User: The target is a DUF4219 domain-containing protein from Punica granatum.

Target sequence: MEAGSSSFPSMAPPMFDGENYQAWVVKMIAYMEGCDLWEVLENDYEVAPLHENPTMNQIKYYKEMTTRKAKVKSCLFATVSPTIFTRIMRYGSAKAIWDFLKSEYEID

Starting nanobody, numbered sequentially: QVQLQESGGGLVQPGGSLRLSCAASGRGADSNLMSWFRQAPGKEREFVAVALKIFGIKFYADSVQGRFTVSRDDAKNTVYLQMNSLKPEDTAVYYCAIIVDSGGDYADFYWGQGTQVTVSA

In silico complex, binder last:
Amino acid sequence: MEAGSSSFPSMAPPMFDGENYQAWVVKMIAYMEGCDLWEVLENDYEVAPLHENPTMNQIKYYKEMTTRKAKVKSCLFATVSPTIFTRIMRYGSAKAIWDFLKSEYEID
Amino acid sequence: QVQLQESGGGLVQPGGSLRLSCAASGRGADSNLMSWFRQAPGKEREFVAVALKIFGIKFYADSVQGRFTVSRDDAKNTVYLQMNSLKPEDTAVYYCAIIVDSGGDYADFYWGQGTQVTVSA
């Protein structure tokens, strides 16, 4: 269960240490689909910044949408080794991380 | 805009312990990634540890794994670094950083001013 907890979902993501990208990516997509996070990464939706004096509903929506994006990114951090983490921590979105992992590791 | 205040540095003998603190304030203080870096004389700044708010994930550089523990108090927007079994090689200026998602290619890093840690006999 991933709802609102500071803990991982009930199942840990498949670990990626830089080897066997093709096997890992299939498992990782399935994992994110099971956690309702894959659509967030795949769609890579934008969340408009809050303007001055936002309503409570605007704040709630903004927080919900940005939290979902942050969860996907954190899930990607959780699936990689510490060595890979130091290479990806600089990227600004889950989509950027995903694209980097594909470009760096897909061939092999 | 976010402001970061480190504290807890000092002089300690090998094998000793120190606890660093970094309080974040202002807009962006409630950050998912709160981290520690260090820079020894003549060397580039290097990653030490990070604590993520989401899922409670923590990562450590290999050189400090098992000796340092990062933790956070989200009510105070504060990250801590408990440093045990200190070695002369740990001598450095320690920097707090928060890493903010930009939605683009690269995250934005916000740095504190640093706190000196010196490990010597």

All structures and effects discussed here are computed by a structural model, so they are plausible but unverified by measurement.

What happens on changing the binder's phenylalanine 59 to tyrosine in CDR2 and glycine 104 to arginine in CDR3?

Advisor: The pair is predicted to be tolerated, with no real change, so the starting design remains the running best. Phe59 rests against the target's Phe77 and Phe85. Tyr59 trades the Phe77 packing for Pro82 and hydrogen-bonds to the target backbone at Phe77 and Val80. Arg104, like the glycine, only grazes the target, while the binder's Phe55 loses target Lys71.

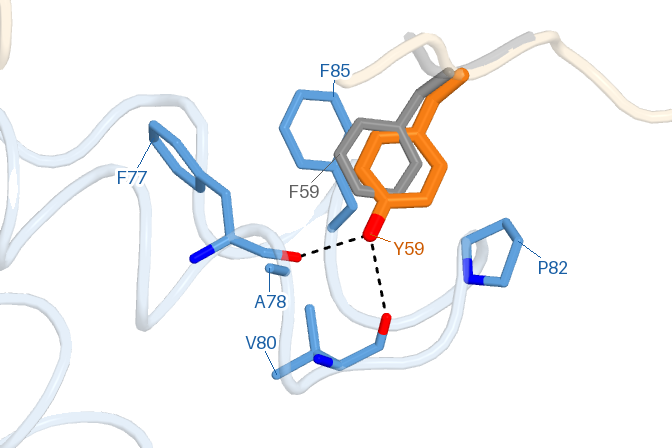
Phenylalanine 59 to tyrosine near target Phe77, Val80, Pro82 and Phe85, with the old side chain gray, the new one orange and target residues blue. Dashes in these pictures mark polar contacts in a single prediction; the text counts only contacts that most of the models share.

User: What about lysine 58 to threonine in CDR2 with tyrosine 106 to arginine in CDR3?

Advisor: These are predicted to be tolerated, leaving the running best unchanged. Neither residue at 58 makes lasting contact. Tyr106 lies against the target's Arg90 and Tyr91, whereas Arg106 brings a like charge near Arg90, and the binder's Ile57 loses target Ser74. The contacts don't explain why this costs so little.

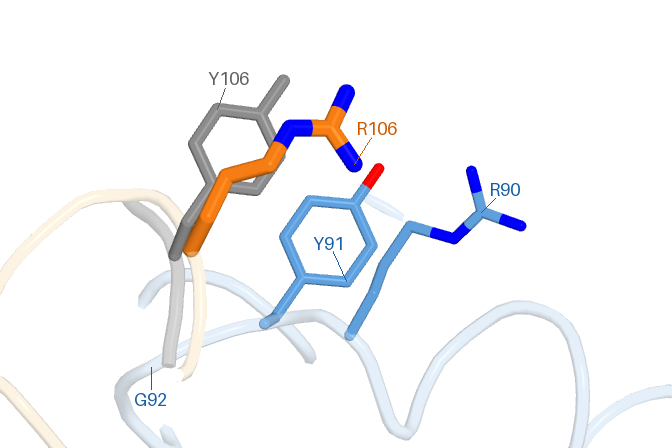
Tyrosine 106 to arginine beside target Arg90, Tyr91 and Gly92.

User: And valine 50 to glutamine with phenylalanine 55 to valine, both in CDR2?

Advisor: This variant is predicted to be severely damaging, and the model cannot place it reliably. In the running best, Val50 meets the target's Phe85, and Phe55 touches its Phe8, Lys71 and Ser74. Either a polar group beside Phe85 or the missing ring could be responsible.

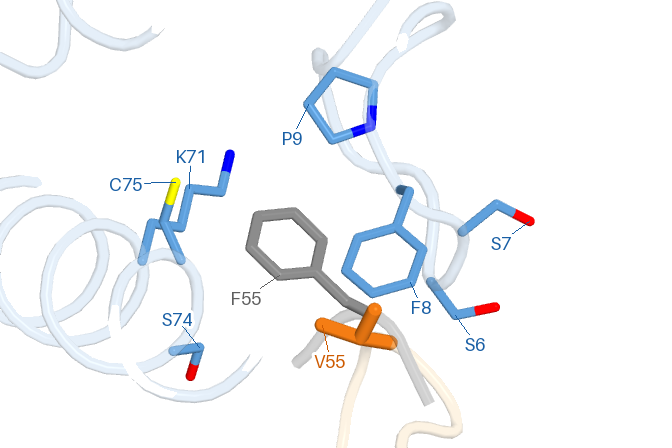
Phenylalanine 55 to valine, overlaid on the earlier pose, near target Phe8, Lys71 and Ser74.

User: How does phenylalanine 55 to proline fare with serine 102 to lysine in CDR3?

Advisor: Together they are predicted to be highly damaging. Pro55 keeps only Ser74 of the ring's target partners, and the neighboring Ile54 loses the target's Ala70, Lys71 and Ser74. Position 102 has no stable contact before or after. Proline may distort CDR2, though its effect isn't isolated.

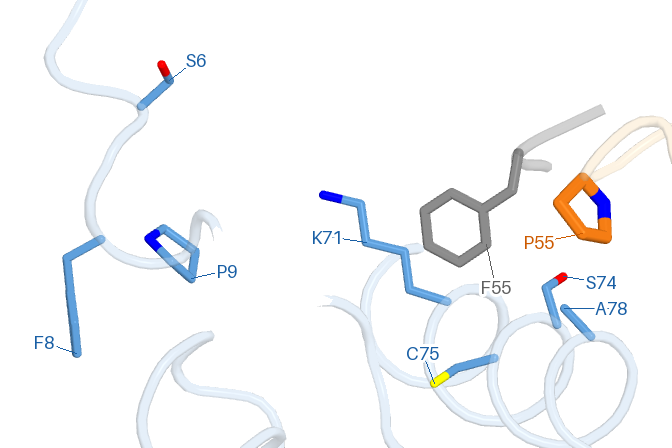
Phenylalanine 55 to proline near target Phe8, Lys71 and Ser74.

User: What comes of valine 50 to leucine plus isoleucine 54 to valine, in CDR2?

Advisor: Although conservative, these substitutions are predicted to be severely damaging, and no dependable binding arrangement emerges. Leucine might crowd the target's Phe85, which Val50 touches, or valine might fall short of the helix where Ile54 meets target Ala70, Lys71 and Ser74.

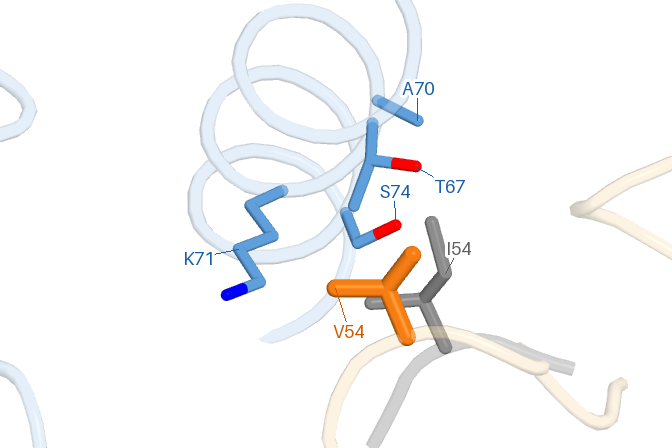
Isoleucine 54 to valine beside target Ala70, Lys71 and Ser74.

User: What does leucine 33 to tyrosine do in CDR1?

Advisor: It is predicted to be tolerated, with no gain, so it isn't kept. Leu33 leans on the target's Phe77, and Tyr33 does the same while also reaching Lys73. There appears to be room for a ring here, but little reward.

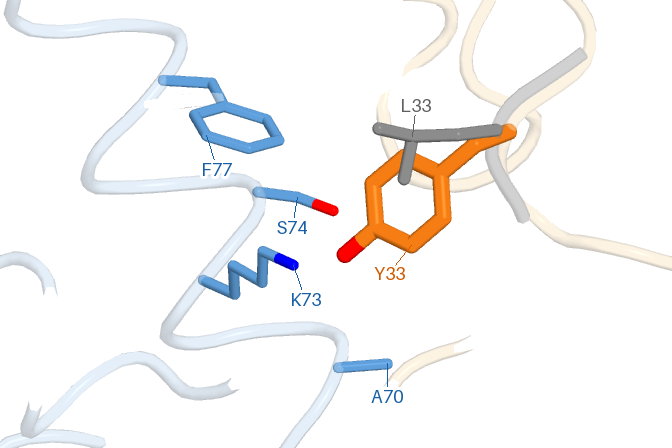
Leucine 33 to tyrosine near target Lys73 and Phe77.

User: And phenylalanine 55 to glutamine with aspartate 101 to histidine in CDR3?

Advisor: The combination is predicted to be damaging. Gln55 holds none of the ring's contacts, and the binder's Ile54 and Ile57 both lose target Ser74. His101 gives up aspartate's salt bridge to target Lys73, instead touching Lys73 and Gly92 and hydrogen-bonding to the Tyr91 backbone. Either the lost packing or the lost charge pair could matter.

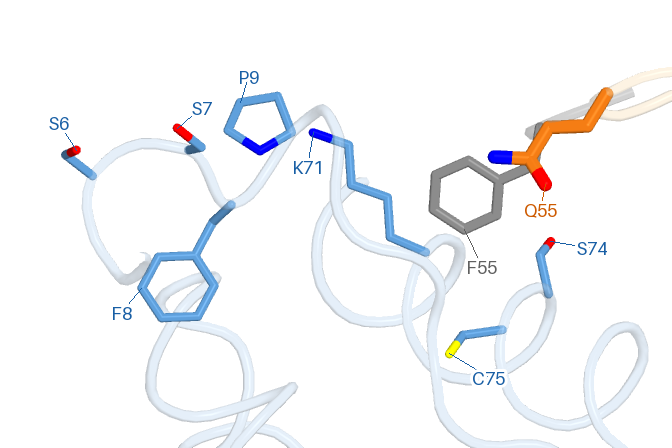
Phenylalanine 55 to glutamine near target Phe8, Lys71 and Ser74.

User: What about isoleucine 99 to leucine in CDR3?

Advisor: This substitution is predicted to be damaging. Ile99 just brushes the target's Met89, while Leu99 presses against Phe77, and the binder shifts. Its Leu52 gains target Ala78, but Asn32 loses its hydrogen bond to target Ser74, and Ile54 loses target Ala70 and Lys71. The new branching seems to gain local contact at the expense of overall fit.

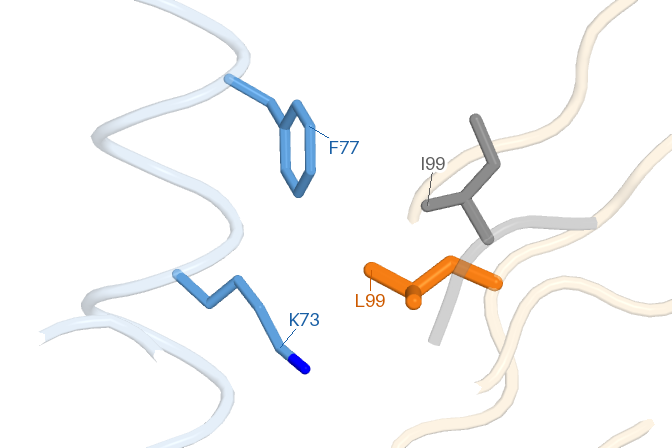
Isoleucine 99 to leucine near target Lys73 and Phe77, with the old binder overlaid on the new pose.

User: How about leucine 33 to tyrosine with phenylalanine 55 to aspartate?

Advisor: That pairing is predicted to be very damaging, leaving the binder's placement uncertain. Since Tyr33 alone is tolerated, Asp55 is the likelier cause. It puts a short, charged side chain where a hydrophobic ring meets the target's Phe8, Lys71 and Ser74.

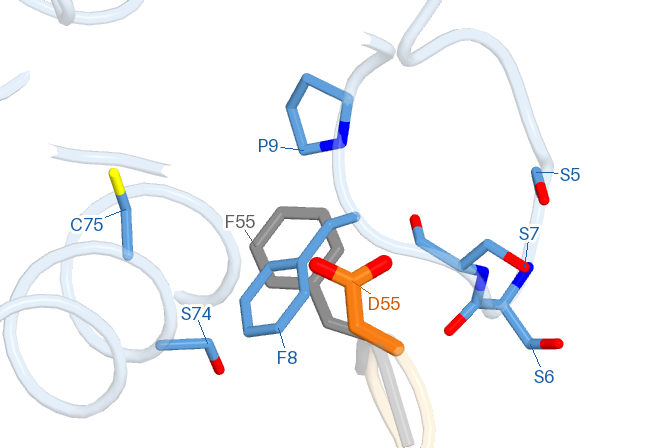
Phenylalanine 55 to aspartate, overlaid on the earlier pose, near target Phe8 and Ser74.

User: What happens with serine 102 to threonine?

Advisor: It is predicted to be advantageous, and this variant becomes the running best. Ser102 has no persistent contact, but Thr102 forms a backbone-to-backbone hydrogen bond with the target's Gly92. Because the bond involves the main chain, threonine probably helps indirectly, by favoring a suitable CDR3 shape.

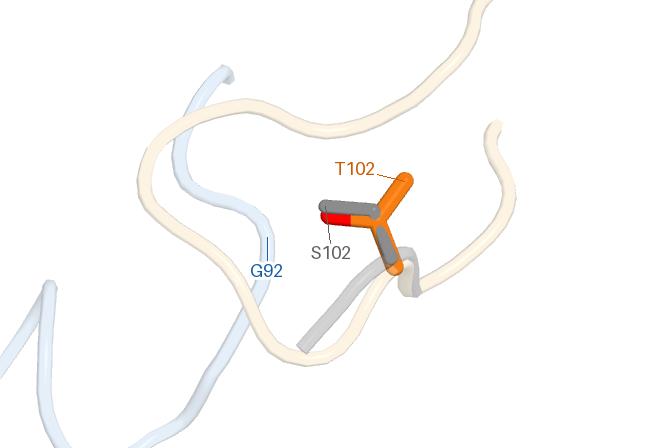
Serine 102 to threonine beside target Gly92.

User: And tyrosine 106 to isoleucine?

Advisor: Isoleucine is predicted to be tolerated, making little difference, and Tyr106 stays. The ring lies against the target's Arg90, whereas Ile106 only skims Arg90, Tyr91 and Gly92. Along with the arginine variant, this suggests that packing at 106 contributes little.

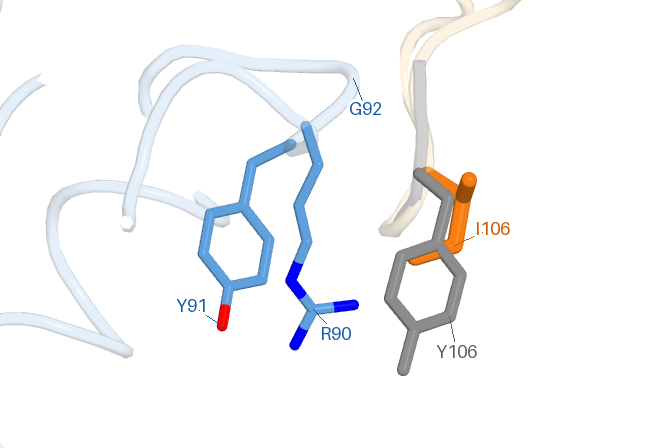
Tyrosine 106 to isoleucine near target Arg90, Tyr91 and Gly92.

User: What about isoleucine 57 to lysine in CDR2?

Advisor: Lysine here is predicted to be severely damaging. Ile57 covers the target's Ser74 and Ala78, and Lys57 retains only Ala78. The binder's Leu52 also loses target Ser74, and Ile54 loses target Lys71. A flexible, charged side chain probably suits this uncharged patch poorly and loosens the surrounding loop.

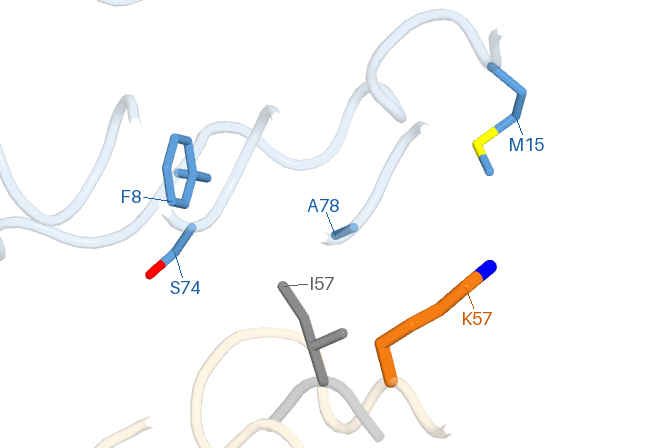
Isoleucine 57 to lysine near target Phe8, Ser74 and Ala78.

User: How does phenylalanine 59 to tryptophan fare with alanine 107 to threonine in CDR3?

Advisor: The variant is predicted to be highly damaging, with no trustworthy model of the complex. Phe59 sits among the target's Phe77, Pro82 and Phe85, where tryptophan may be too bulky. Ala107 bonds backbone to backbone with target Arg90, which a branched residue might disturb. The two effects can't be separated.

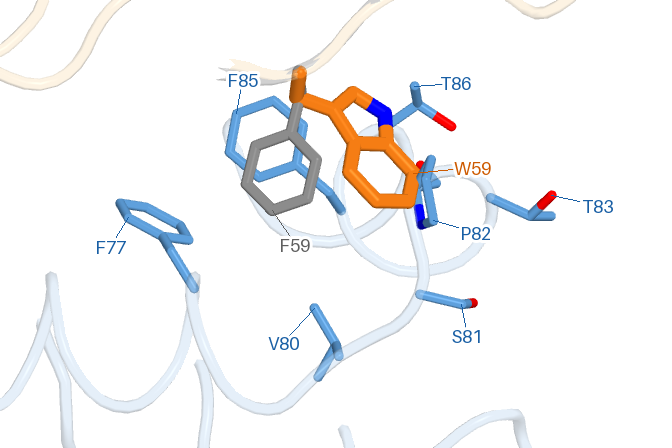
Phenylalanine 59 to tryptophan, overlaid on the earlier pose, near target Phe77, Pro82 and Phe85.

User: And leucine 33 to isoleucine with leucine 52 to isoleucine in CDR2?

Advisor: These are predicted to be advantageous, and both join Thr102 in the running best. Each position still touches the target's Phe77, while 52 gives up Ser74. The contacts don't explain the gain. Isoleucine may fit the ring better or stiffen the binder, but neither substitution can be credited alone.

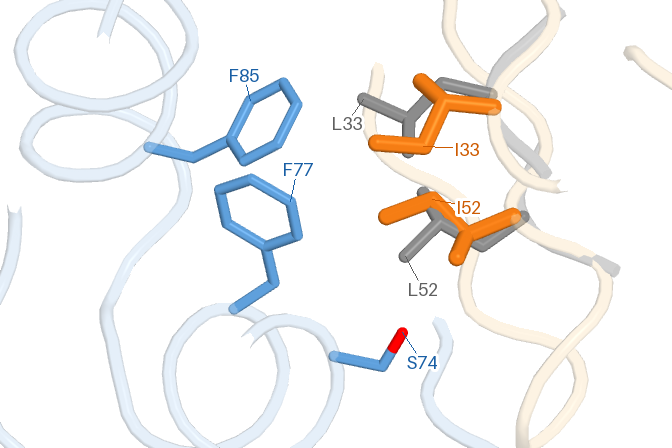
Leucine 33 to isoleucine and leucine 52 to isoleucine near target Ser74, Phe77 and Phe85.

User: What comes of valine 50 to proline with tyrosine 106 to glutamine?

Advisor: The pair is predicted to be severely damaging. Pro50 still meets the target's Phe85, but Gln106 leaves Arg90 and Tyr91, and the binder moves. Despite new contacts with target Lys73, Pro82 and Phe85, the binder's Phe47, Ile52 and Ile54 lose target Met89, Phe77 and Ala70, respectively. Given the earlier tolerance at 106, proline's backbone constraint is the stronger suspect.

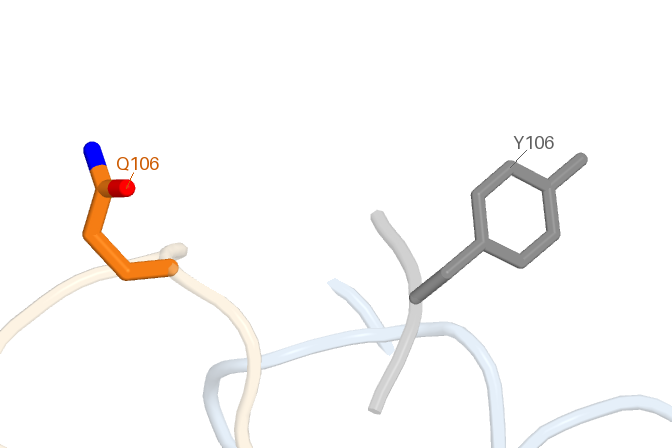
Tyrosine 106 to glutamine, with the old binder overlaid on the new pose and no target residue close enough to draw.

User: What does threonine 102 to valine do?

Advisor: It is predicted to be damaging. The backbone bond from 102 to the target's Gly92 disappears, as do those from the binder's Gly103 to target Gly92 and Gly104 to target Ser93. Target Met89 swaps the binder's Phe47 for Phe109. Valine lacks threonine's hydroxyl and serine lacks its branching, so the loop may benefit from having both.

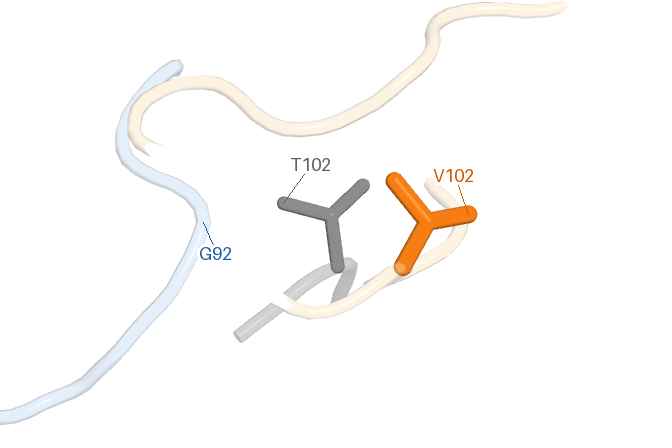
Threonine 102 to valine beside target Gly92.

User: And phenylalanine 55 to histidine?

Advisor: This single substitution is predicted to be severely damaging. Phe55 now spans the target's Phe8, Lys71, Ser74 and Cys75, and His55 keeps only Phe8. In CDR3, Phe109 gains target Met89, but Gly104 and Tyr106 lose target Ser93 and Tyr91, respectively. A smaller, more polar ring apparently cannot fill this site.

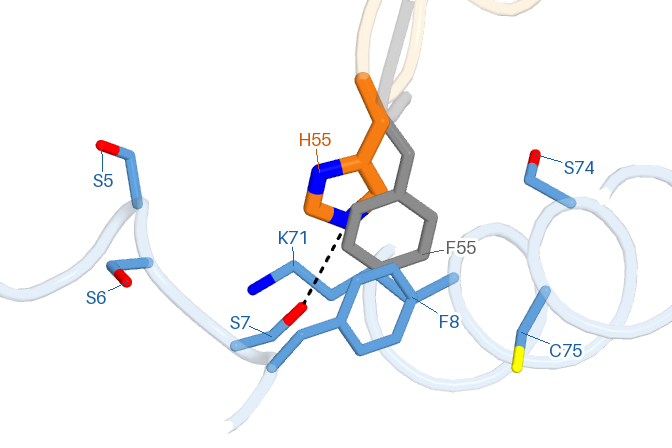
Phenylalanine 55 to histidine near target Phe8, Lys71, Ser74 and Cys75.

User: What about isoleucine 33 to tyrosine with phenylalanine 55 to methionine?

Advisor: Together these are predicted to be very damaging. Tyr33 keeps the target's Phe77 and adds Lys73, while Met55 holds target Phe8 and Cys75 but loses Lys71 and Ser74. Tyr33 is tolerated in the starting design, which points to methionine, although the background differs. Hydrophobicity without a broad, flat ring may be insufficient at 55.

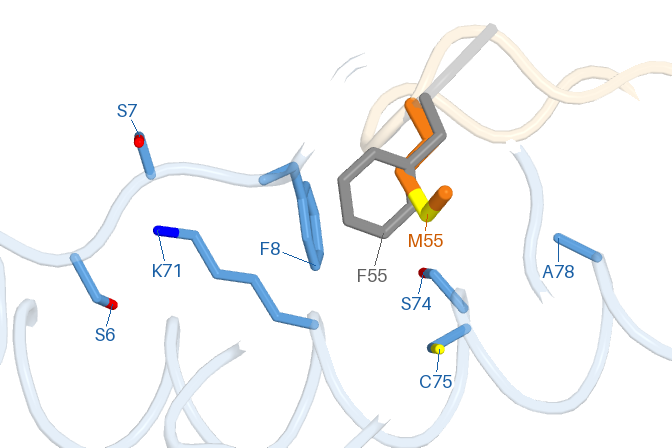
Phenylalanine 55 to methionine near target Phe8, Lys71, Ser74 and Cys75.

User: How does glycine 103 to serine fare with aspartate 105 to glutamate, both in CDR3?

Advisor: The combination is predicted to be advantageous and becomes the running best. Glu105 preserves aspartate's backbone bond to the target's Gly92 and adds packing against Tyr91, plausibly through its extra length. Ser103 loses glycine's bond to Gly92, and the binder's Gly104 loses its bond to target Ser93. The new packing may outweigh these losses, but neither substitution is isolated.

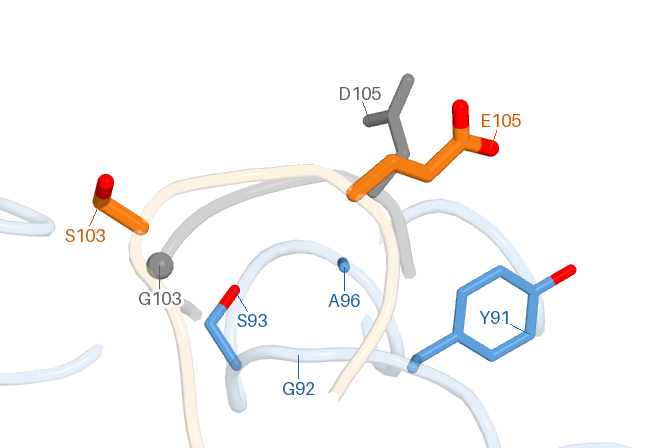
Aspartate 105 to glutamate and glycine 103 to serine near target Tyr91, Gly92 and Ser93.

User: Which design is best overall?

Advisor: That latest variant, carrying Ile33, Ile52, Thr102, Ser103 and Glu105. It is predicted to be far better than the start, and its interface is modelled with confidence.

Final sequence: QVQLQESGGGLVQPGGSLRLSCAASGRGADSNIMSWFRQAPGKEREFVAVAIKIFGIKFYADSVQGRFTVSRDDAKNTVYLQMNSLKPEDTAVYYCAIIVDTSGEYADFYWGQGTQVTVSA

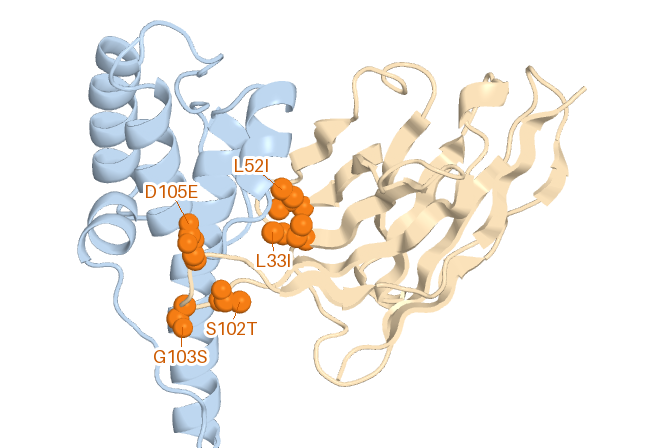
The final complex, with the target pale blue, the binder pale orange and side chains that differ from the start as orange spheres.

User: What does this target want from a binder?

Advisor: The predictions favor closely fitted hydrophobic side chains against its helices. The clearest preference is the binder's Phe55, which reaches target Ser7, Phe8, Lys71, Ser74 and Cys75; every variant replacing it fares worse. The binder's Ile54 and Ile57 flank it, while Ile33, Ile52, Val50 and an aromatic residue at 59 cover target Phe77 and Phe85. Framework Phe37 and Phe47 meet target Met89.

The favored polar contacts are Asn32 with target Ser74, Asp101 with target Lys73, and backbone bonds from Thr102, Glu105 and Ala107 to the target loop from Arg90 to Gly92. Threonine suits 102 better than serine or valine, whereas 106 appears permissive.

The predictions argue against smaller or polar residues at 55, lysine at 57 and leucine at 99. They also suggest caution with any replacement of Val50 and with tryptophan at 59, though those appear only alongside other substitutions.